# An antibody Fv against a UPF0033 domain-containing protein

The target is a UPF0033 domain-containing protein from Asticcacaulis.

Target sequence: MTNLTKYIVDARGHRCPVPTLRLRKRLEETSQGTVVILWVDDPMAKVDVPHFCNKNNYIITSFNFEGDFMTFAVTRSGAD

Starting Fv, numbered sequentially along each chain: VH: QVQLVQSGAEVKKPGSSVKVSCKASGGSFSNSGVSWVRQAPGQGLEWMGGIIPILGLTNYAQKFQGRVTITADESSAYMELSSLRSEDTAVYYCATNEGEATPVLFDYWGQGTLVTVSS VL: DIQMTQSPSTLSASVGDRVTITCRASQNINDYLAWYQQKPGKAPNLLIYKASTLQTGVPSRFSGSGSGTEFTLTISSLQPDDLATYYCQQHPTLPTFGQGTKVEVK

Predicted starting complex, target first:
Amino acid sequence: MTNLTKYIVDARGHRCPVPTLRLRKRLEETSQGTVVILWVDDPMAKVDVPHFCNKNNYIITSFNFEGDFMTFAVTRSGAD
Amino acid sequence: QVQLVQSGAEVKKPGSSVKVSCKASGGSFSNSGVSWVRQAPGQGLEWMGGIIPILGLTNYAQKFQGRVTITADESSAYMELSSLRSEDTAVYYCATNEGEATPVLFDYWGQGTLVTVSS
Amino acid sequence: DIQMTQSPSTLSASVGDRVTITCRASQNINDYLAWYQQKPGKAPNLLIYKASTLQTGVPSRFSGSGSGTEFTLTISSLQPDDLATYYCQQHPTLPTFGQGTKVEVK
Repeated sequence: MTNLTKYIVDARGHRCPVPTLRLRKRLEETSQGTVVILWVDDPMAKVDVPHFCNKNNYIITSFNFEGDFMTFAVTRSGAD
Repeated sequence: QVQLVQSGAEVKKPGSSVKVSCKASGGSFSNSGVSWVRQAPGQGLEWMGGIIPILGLTNYAQKFQGRVTITADESSAYMELSSLRSEDTAVYYCATNEGEATPVLFDYWGQGTLVTVSS
Repeated sequence: DIQMTQSPSTLSASVGDRVTITCRASQNINDYLAWYQQKPGKAPNLLIYKASTLQTGVPSRFSGSGSGTEFTLTISSLQPDDLATYYCQQHPTLPTFGQGTKVEVK
């Protein structure tokens, strides 16, 4: 788990637009080829995060339920 | 343990469409990612596209954009390829990852479906 | 698209030999690389993901290493059952595969 915390955006306890704004900020701070893991418990995230990623050309490469929160694995498209 | 069973082989004429099905028998696609990967005779593996059904989210390889449609319901996934050409002759596999809704890593594969496109 | 290039395209080796297959990515993919084995007439099987994590049930003679743009799959002692084609595949974004490495056992 040592390097995974570096790429985790914990947005639990927040609602739109905070989770997606934090996600974008971290994606812009990381290099190409990096996967960022968003932790979110906003019920609307299942709709909001995919819409946001589509609008910004981010790719969701994984989605999971972790009990009381969701995780999205997100990367930038290869076009930068 | 998930088993993926695909529909049978098909022979198609150029210009037509094919729809290949993939059924999950030890689980469902509701919490999984499903992808389609093809392999022409004697050639390598080629990812065509995938779906995360719970999000209603599809992604397609640029090469197939506009010709491929991937859909899924609770226990089945479908890949439809239109405007078929002879170079579309291949074995088409569905593939999934157990325990993670991802279309980018594949630990379970269907048996493959041969689609032959000939005039 | 991230291009994946494997080498060699074909290799022959004797039982017990150490075999190394390389895979090069056209851009940094960190450690998000998978290796698949495909035996003749069969669907591929996942061997390794995240560059070095062995999939459950895969023999310990298989190992993976590398990060960034250069990766290796190693078979420490080749067995007859290892007759197959091996593919690398990047997985930080939409998948692309290497062209494959055919391993022949002599």

All structures and binding outcomes described here are computed predictions, not measurements.

## The heavy-chain loops and the light-chain flank

With heavy-chain L55N + light-chain P92Y, the binder is predicted to hold the target far less tightly. In the starting design, Leu55 of CDR-H2 nestles among target Lys46, Pro50, Phe63 and Phe72, while Pro92 of CDR-L3 rests on target Gly33. The variant has no reliable bound arrangement. An amide probably suits the leucine's largely nonpolar surroundings poorly, though the bulky tyrosine may also contribute.

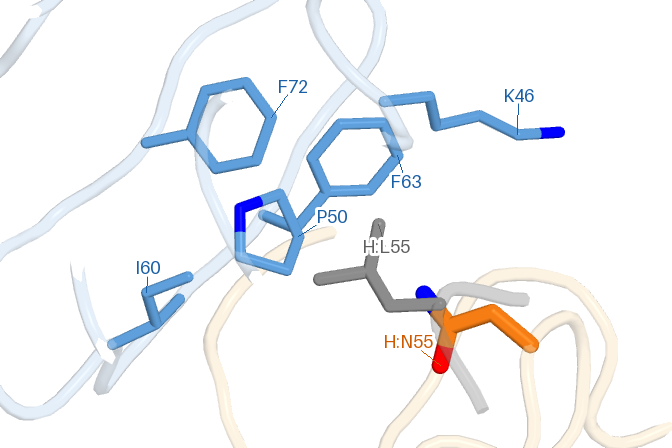
Heavy-chain L55N on the earlier pose, with the old side chain gray, the new one orange, and target Lys46, Pro50, Ile60, Phe63 and Phe72 blue. Each close-up shows one of several predicted models, with close polar atoms joined by dashes; a bond that most other predictions lack is treated as absent in the text.

Heavy-chain A101P + V104H greatly weakens predicted binding. Ala101 of CDR-H3 forms a backbone-to-backbone hydrogen bond with Phe63 in a target strand. Proline, which has no amide hydrogen, loses that bond and only grazes target Ser62, Asn64 and Glu66. His104 keeps the valine's contact with target Thr61, so disrupted backbone pairing seems the likelier cause.

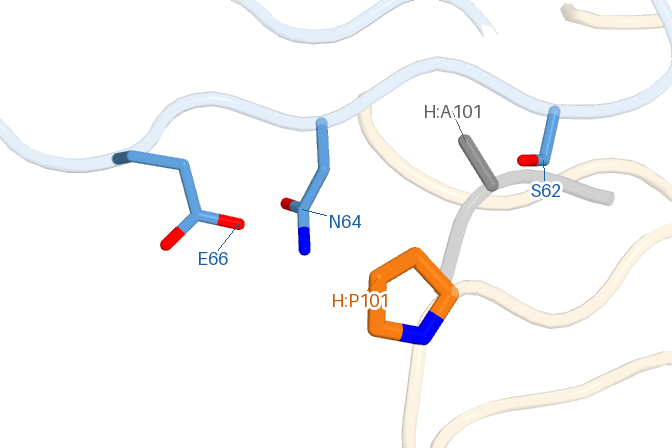
Heavy-chain A101P near target Ser62, Asn64 and Glu66, with the old binder overlaid on the new pose.

When light-chain N30Y + L94Y is introduced into the running best, still the starting design, modelled binding is weakened. Asn30 of CDR-L1 hydrogen-bonds to target Thr34 and the Gly33 backbone, whereas Tyr30 bonds to target Ser31 and Thr34. Tyr94 of CDR-L3 lies against target Ile59, as the leucine does. These contacts do not readily explain the decline.

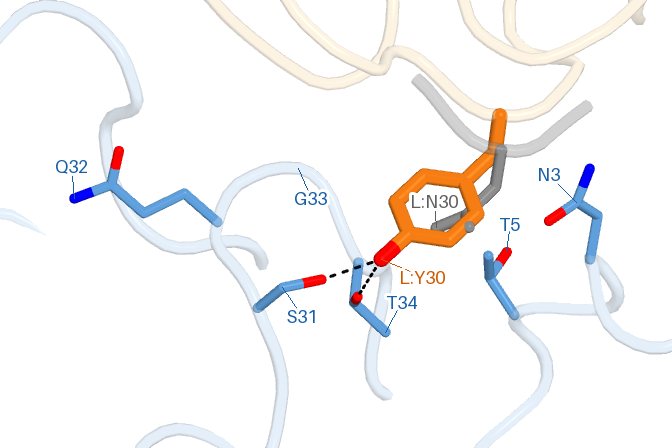
Light-chain N30Y with nearby target residues, including Ser31, Gly33 and Thr34.

With heavy-chain I54W + E100H, the binder is expected to bind much less tightly. Ile54 of CDR-H2 sits against target Phe63 and Phe65, and Glu100 of CDR-H3 hydrogen-bonds to target Ser62. The variant cannot be placed with confidence, so crowding by the indole and loss of the serine bond are only possibilities.

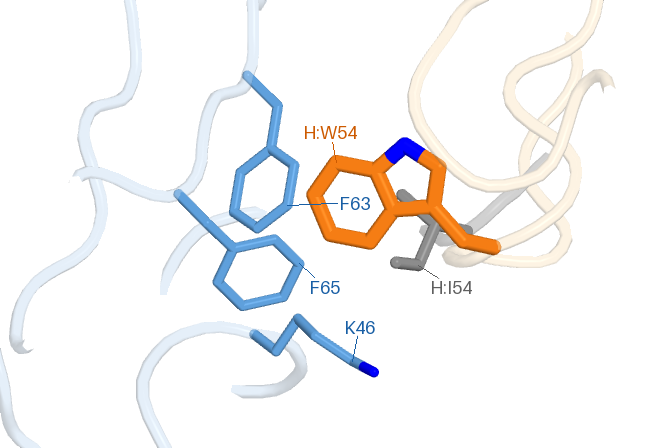
Heavy-chain I54W on the earlier pose, beside target Lys46, Phe63 and Phe65.

Heavy-chain I54D + light-chain T93L sharply weakens computed binding, again leaving no dependable pose. Thr93 of CDR-L3 only skims target Ile59, Thr61, Thr75 and Arg76, while Ile54 covers the two target phenylalanines. Burying a carboxylate against those rings would be costly, which makes the aspartate the stronger suspect.

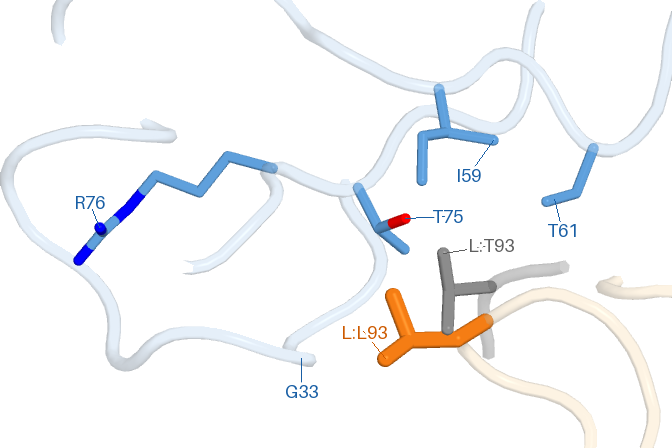
Light-chain T93L with target Gly33, Ile59, Thr61, Thr75 and Arg76.

## Around the target strand and its neighbouring loop

When heavy-chain N31Y + E100M enters the running best, predicted binding is weakened. Asn31 of CDR-H1 scarcely reaches target Phe65, whereas Tyr31 lies along target Phe63, Asn64 and Phe65. Met100 exchanges the glutamate's bond to target Ser62 for a backbone bond to target Asn64, and light-chain Asn30 loses its bond to target Gly33. The added packing may not repay the lost polar contacts.

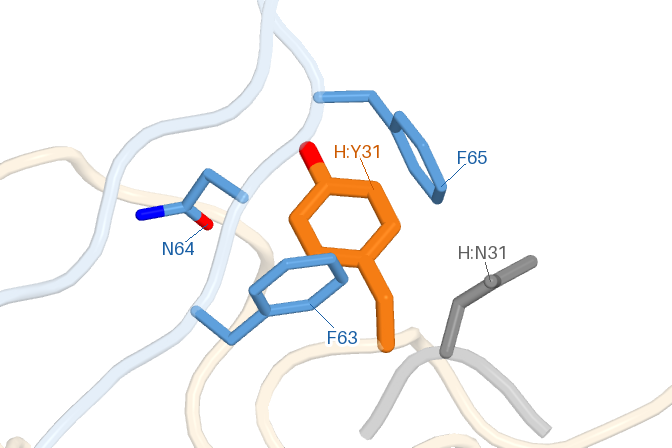
Heavy-chain N31Y beside target Phe63, Asn64 and Phe65.

With heavy-chain L57I + light-chain Y32S, the binder is predicted to bind less tightly. Ile57 of CDR-H2 retains the leucine's contact with target Ile60 and adds target Pro50. In CDR-L1, Tyr32 leans on target Val35, but the short serine makes no lasting contact. Uncovering that valine plausibly accounts for the loss.

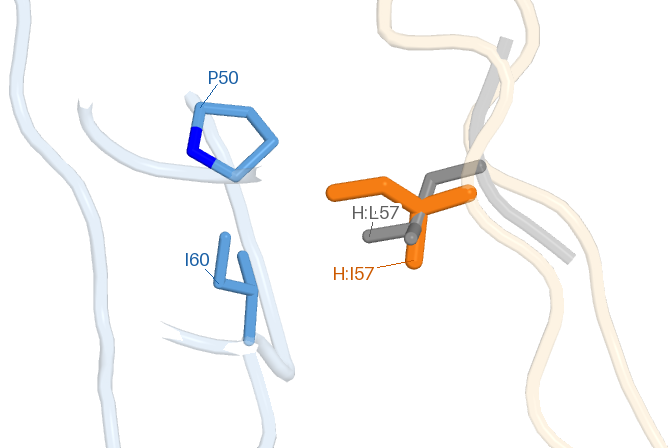
Heavy-chain L57I with target Pro50 and Ile60.

Heavy-chain A101W + light-chain Y32W leaves modelled binding about unchanged and is not kept. Trp101 gives up the backbone bond to target Phe63 and instead meets target Leu4, Ile37, Trp39, Glu66 and Thr71. Trp32 keeps target Val35 and adds target Leu4 and Tyr7. Meanwhile, heavy-chain Ser32 takes over backbone pairing with target Phe63, so gains and losses may cancel.

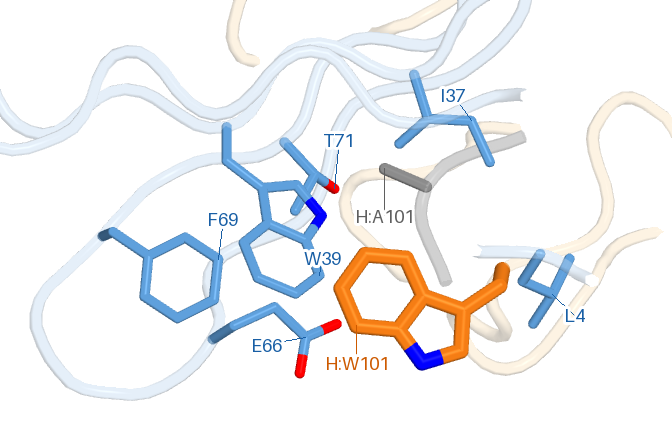
Heavy-chain A101W near target Leu4, Ile37, Trp39, Glu66 and Thr71, with the old binder overlaid on the new pose.

When heavy-chain I54L + light-chain N30D is introduced, predicted binding is essentially unchanged, and the running best stands. Leu54 preserves the packing against target Phe63 and Phe65 and adds a backbone hydrogen bond to target Lys46. Asp30 keeps the bond to target Thr34 but not that to Gly33. Heavy-chain position 54 apparently tolerates another aliphatic side chain of the same size.

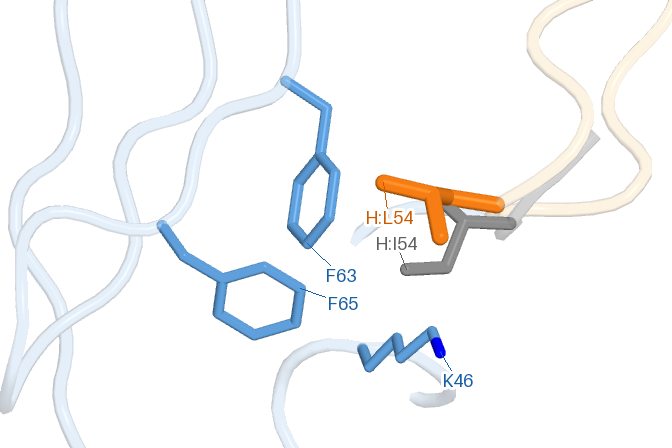
Heavy-chain I54L with target Lys46, Phe63 and Phe65.

## CDR-H2 and CDR-L3 near target Ile59 to Thr61

With heavy-chain N59Q + light-chain P92A, the binder is predicted to bind more tightly and becomes the running best. Asn59 of CDR-H2 only brushes the target, while the longer glutamine hydrogen-bonds to the backbone of target Ile60. Ala92 touches target Gly33 more lightly than proline does, and light-chain Asn30 loses both its hydrogen bonds to the target, suggesting that they are dispensable. Either the new bond or a less constrained CDR-L3 could underlie the gain.

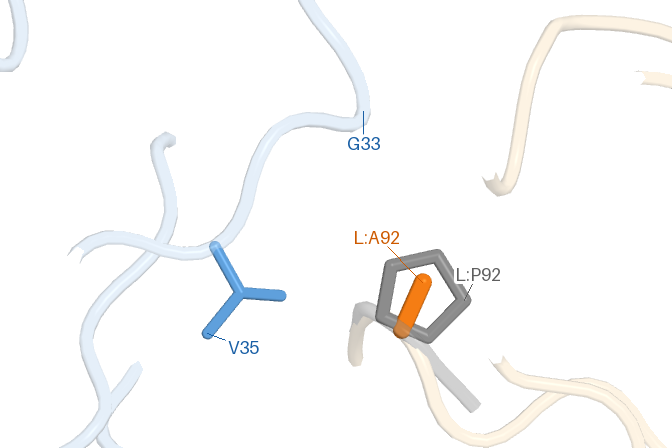
Light-chain P92A with target Gly33 and Val35.

Heavy-chain L57N + Q59N strengthens computed binding further. Asn57 trades the leucine's packing against target Ile60 for glancing contact with target Pro50, Asn54 and Ile60. The restored Asn59 loses the backbone bond and rests against target Ile59. Heavy-chain Ile52 and Leu55 now reach target Ile60, so the loop may settle more closely. The running best now carries heavy-chain L57N and light-chain P92A.

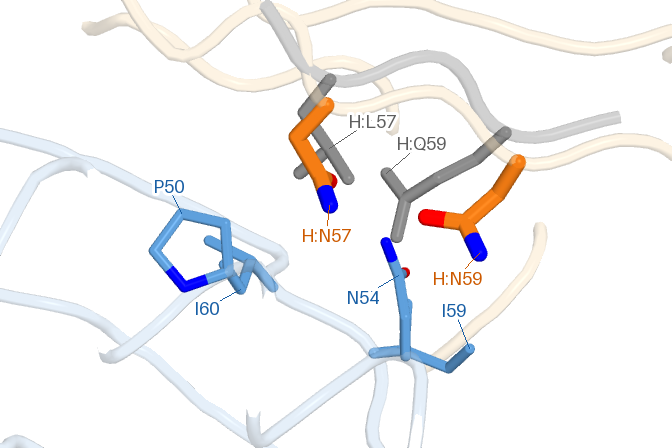
Heavy-chain L57N + Q59N with target Pro50, Asn54, Ile59 and Ile60.

## CDR-H3 and the patch around target Phe63

When heavy-chain V104P + light-chain A92T is introduced, predicted binding is greatly weakened. Val104 sits against target Thr61, which proline hardly touches, while Thr92 remains as loosely engaged as alanine. The binder shifts, breaking the bonds from heavy-chain Glu100 to target Ser62 and from heavy-chain Ala101 to target Phe63. Proline may bend CDR-H3 out of register with the strand, although its effect is not isolated.

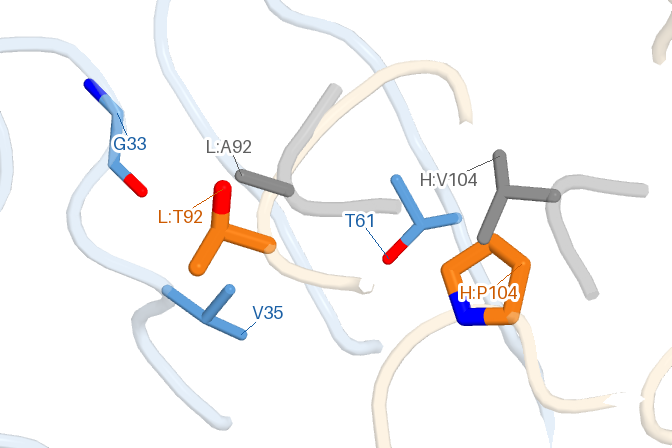
Light-chain A92T + heavy-chain V104P with target Gly33, Val35 and Thr61.

With heavy-chain L55W + light-chain D31Y, the binder is expected to bind far less tightly. Leu55 fits among target Lys46, Pro50, Ile60, Phe63 and Phe72, whereas Asp31 of CDR-L1 has no stable partner on the target. No trustworthy pose emerges for the variant. Tryptophan is probably too large for the leucine's site, despite being hydrophobic.

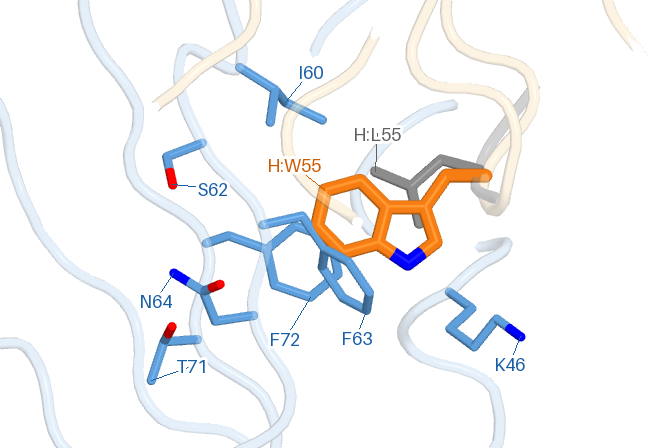
Heavy-chain L55W on the earlier pose, among target residues including Lys46, Ile60, Phe63 and Phe72.

Heavy-chain A101I + P103I strengthens predicted binding, and both changes are carried forward. Ile101 keeps the alanine's backbone bond and packing with target Phe63. Pro103 merely rests on target Thr61, but Ile103, which has an amide hydrogen, also pairs with its backbone. Heavy-chain Thr102 gains a bond to target Ser62. Because β-branched residues favor extended conformations, the pair may help CDR-H3 lie along the target strand.

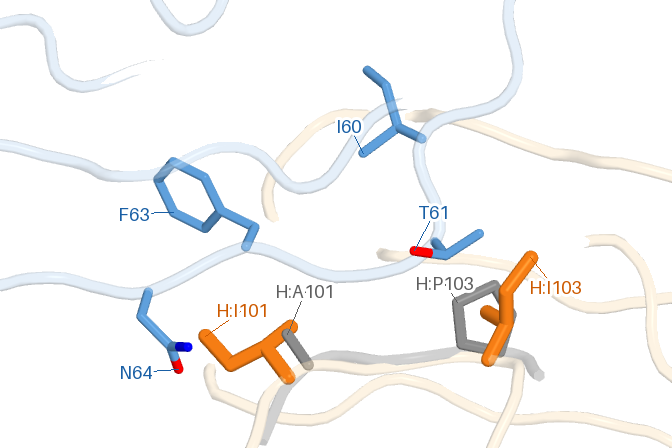
Heavy-chain A101I + P103I with target Ile60, Thr61, Phe63 and Asn64.

When heavy-chain E100S + T102K is introduced into this new running best, modelled binding is weakened. Glu100 and Thr102 both hydrogen-bond to target Ser62, and the threonine also bonds to the backbone of target Thr61. Ser100 only grazes target Asn64, and Lys102 retains just the packing against target Ser62. Loss of this polar network is the likely cost.

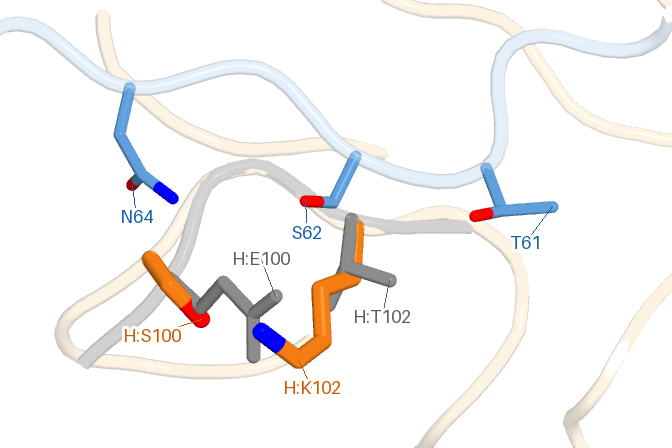
Heavy-chain E100S + T102K with target Thr61, Ser62 and Asn64.

With heavy-chain N31F + L55D, the binder is predicted to bind much less tightly. Asn31 has only a faint contact with target Phe65 to lose, whereas Leu55 occupies the nonpolar patch around target Phe63. The variant's placement is uncertain, but a charge in that patch would be expected to pay heavily for shedding water.

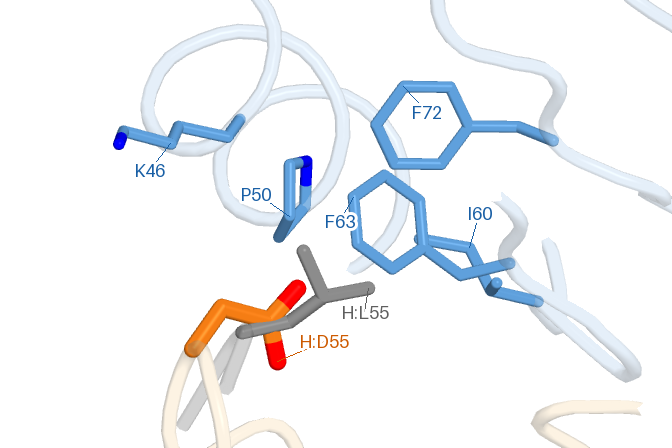
Heavy-chain L55D with target Lys46, Pro50, Ile60, Phe63 and Phe72.

## The rim of the interface

Light-chain Q27F + L94M leaves computed binding about the same and is not retained. Phe27 of CDR-L1 settles against target Gln32, which the glutamine only skirts, and Met94 replaces leucine against target Ile59. Extra packing at this edge seems to add little.

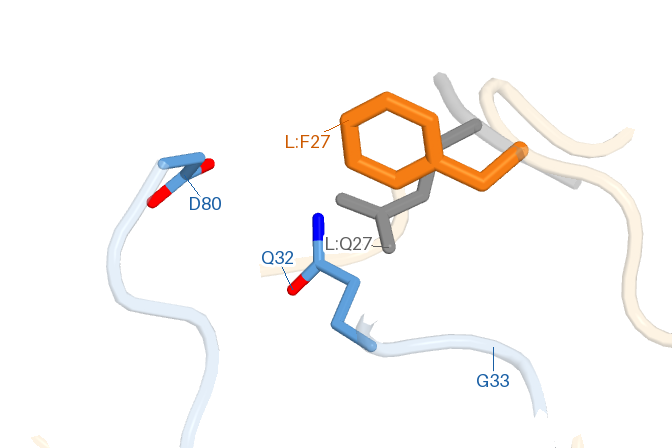
Light-chain Q27F with target Gln32, Gly33 and Asp80.

When heavy-chain G56D + D107S is introduced, predicted binding is left essentially unchanged, as is the running best. Neither position 56 in CDR-H2 nor position 107 in CDR-H3 holds a persistent target contact, before or after. Heavy-chain Ile103 loses its packing against target Thr61 without evident cost.

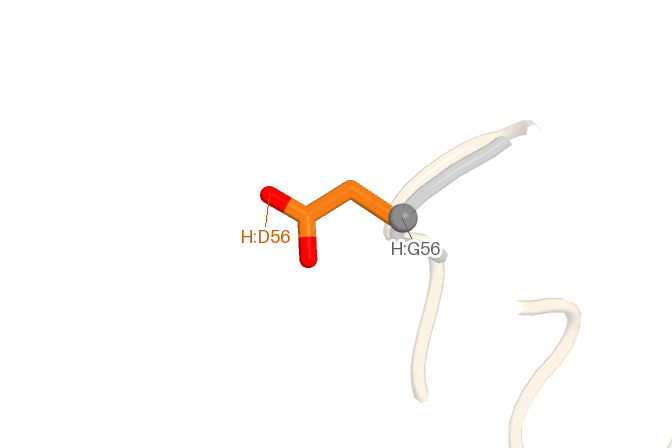
Heavy-chain G56D, with no target residue near enough to be drawn.

## What the target asks of a binder

The best design overall carries heavy-chain L57N + A101I + P103I and light-chain P92A. It is predicted to bind far better than the starting Fv, and its interface is modelled with confidence.

Final sequence: VH: QVQLVQSGAEVKKPGSSVKVSCKASGGSFSNSGVSWVRQAPGQGLEWMGGIIPILGNTNYAQKFQGRVTITADESSAYMELSSLRSEDTAVYYCATNEGEITIVLFDYWGQGTLVTVSS VL: DIQMTQSPSTLSASVGDRVTITCRASQNINDYLAWYQQKPGKAPNLLIYKASTLQTGVPSRFSGSGSGTEFTLTISSLQPDDLATYYCQQHATLPTFGQGTKVEVK

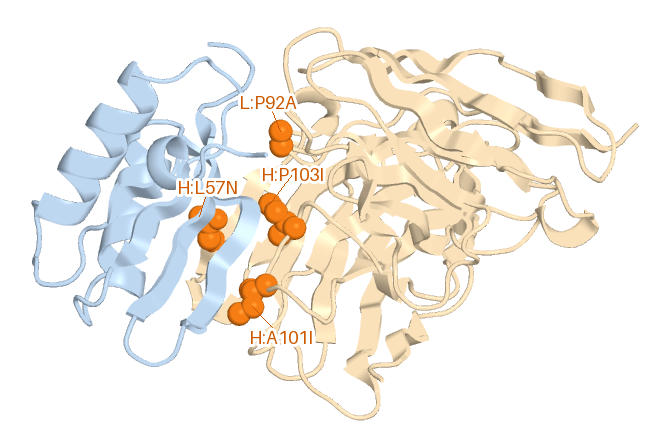
The final complex, with the target pale blue, the binder pale orange and the side chains that differ from the start as orange spheres.

The predictions favor medium-sized aliphatic side chains at the tip of CDR-H2. Heavy-chain position 54 takes isoleucine or leucine against target Phe63 and Phe65, and position 55 takes leucine among target Lys46, Pro50, Ile60, Phe63 and Phe72. Nearby, heavy-chain position 57 can be polar, and its asparagine hydrogen-bonds to target Asn54 in the final model.

They also favor a CDR-H3 that pairs with the target strand. Heavy-chain Ile101 and Ile103 make backbone bonds to target Phe63 and Thr61, heavy-chain Glu100 and Thr102 supply polar partners for target Ser62, and heavy-chain Val104 covers target Thr61. On the flank, they favor an aromatic residue at light-chain position 32 over target Val35, and leucine or methionine at light-chain position 94 over target Ile59.

Every variant pairs two changes, so individual preferences remain inferences. With that limit, the predictions argue against polar, charged or very bulky residues at heavy-chain positions 54 and 55, against proline in the strand-pairing stretch of CDR-H3, and against giving up the hydrogen bonds to target Ser62.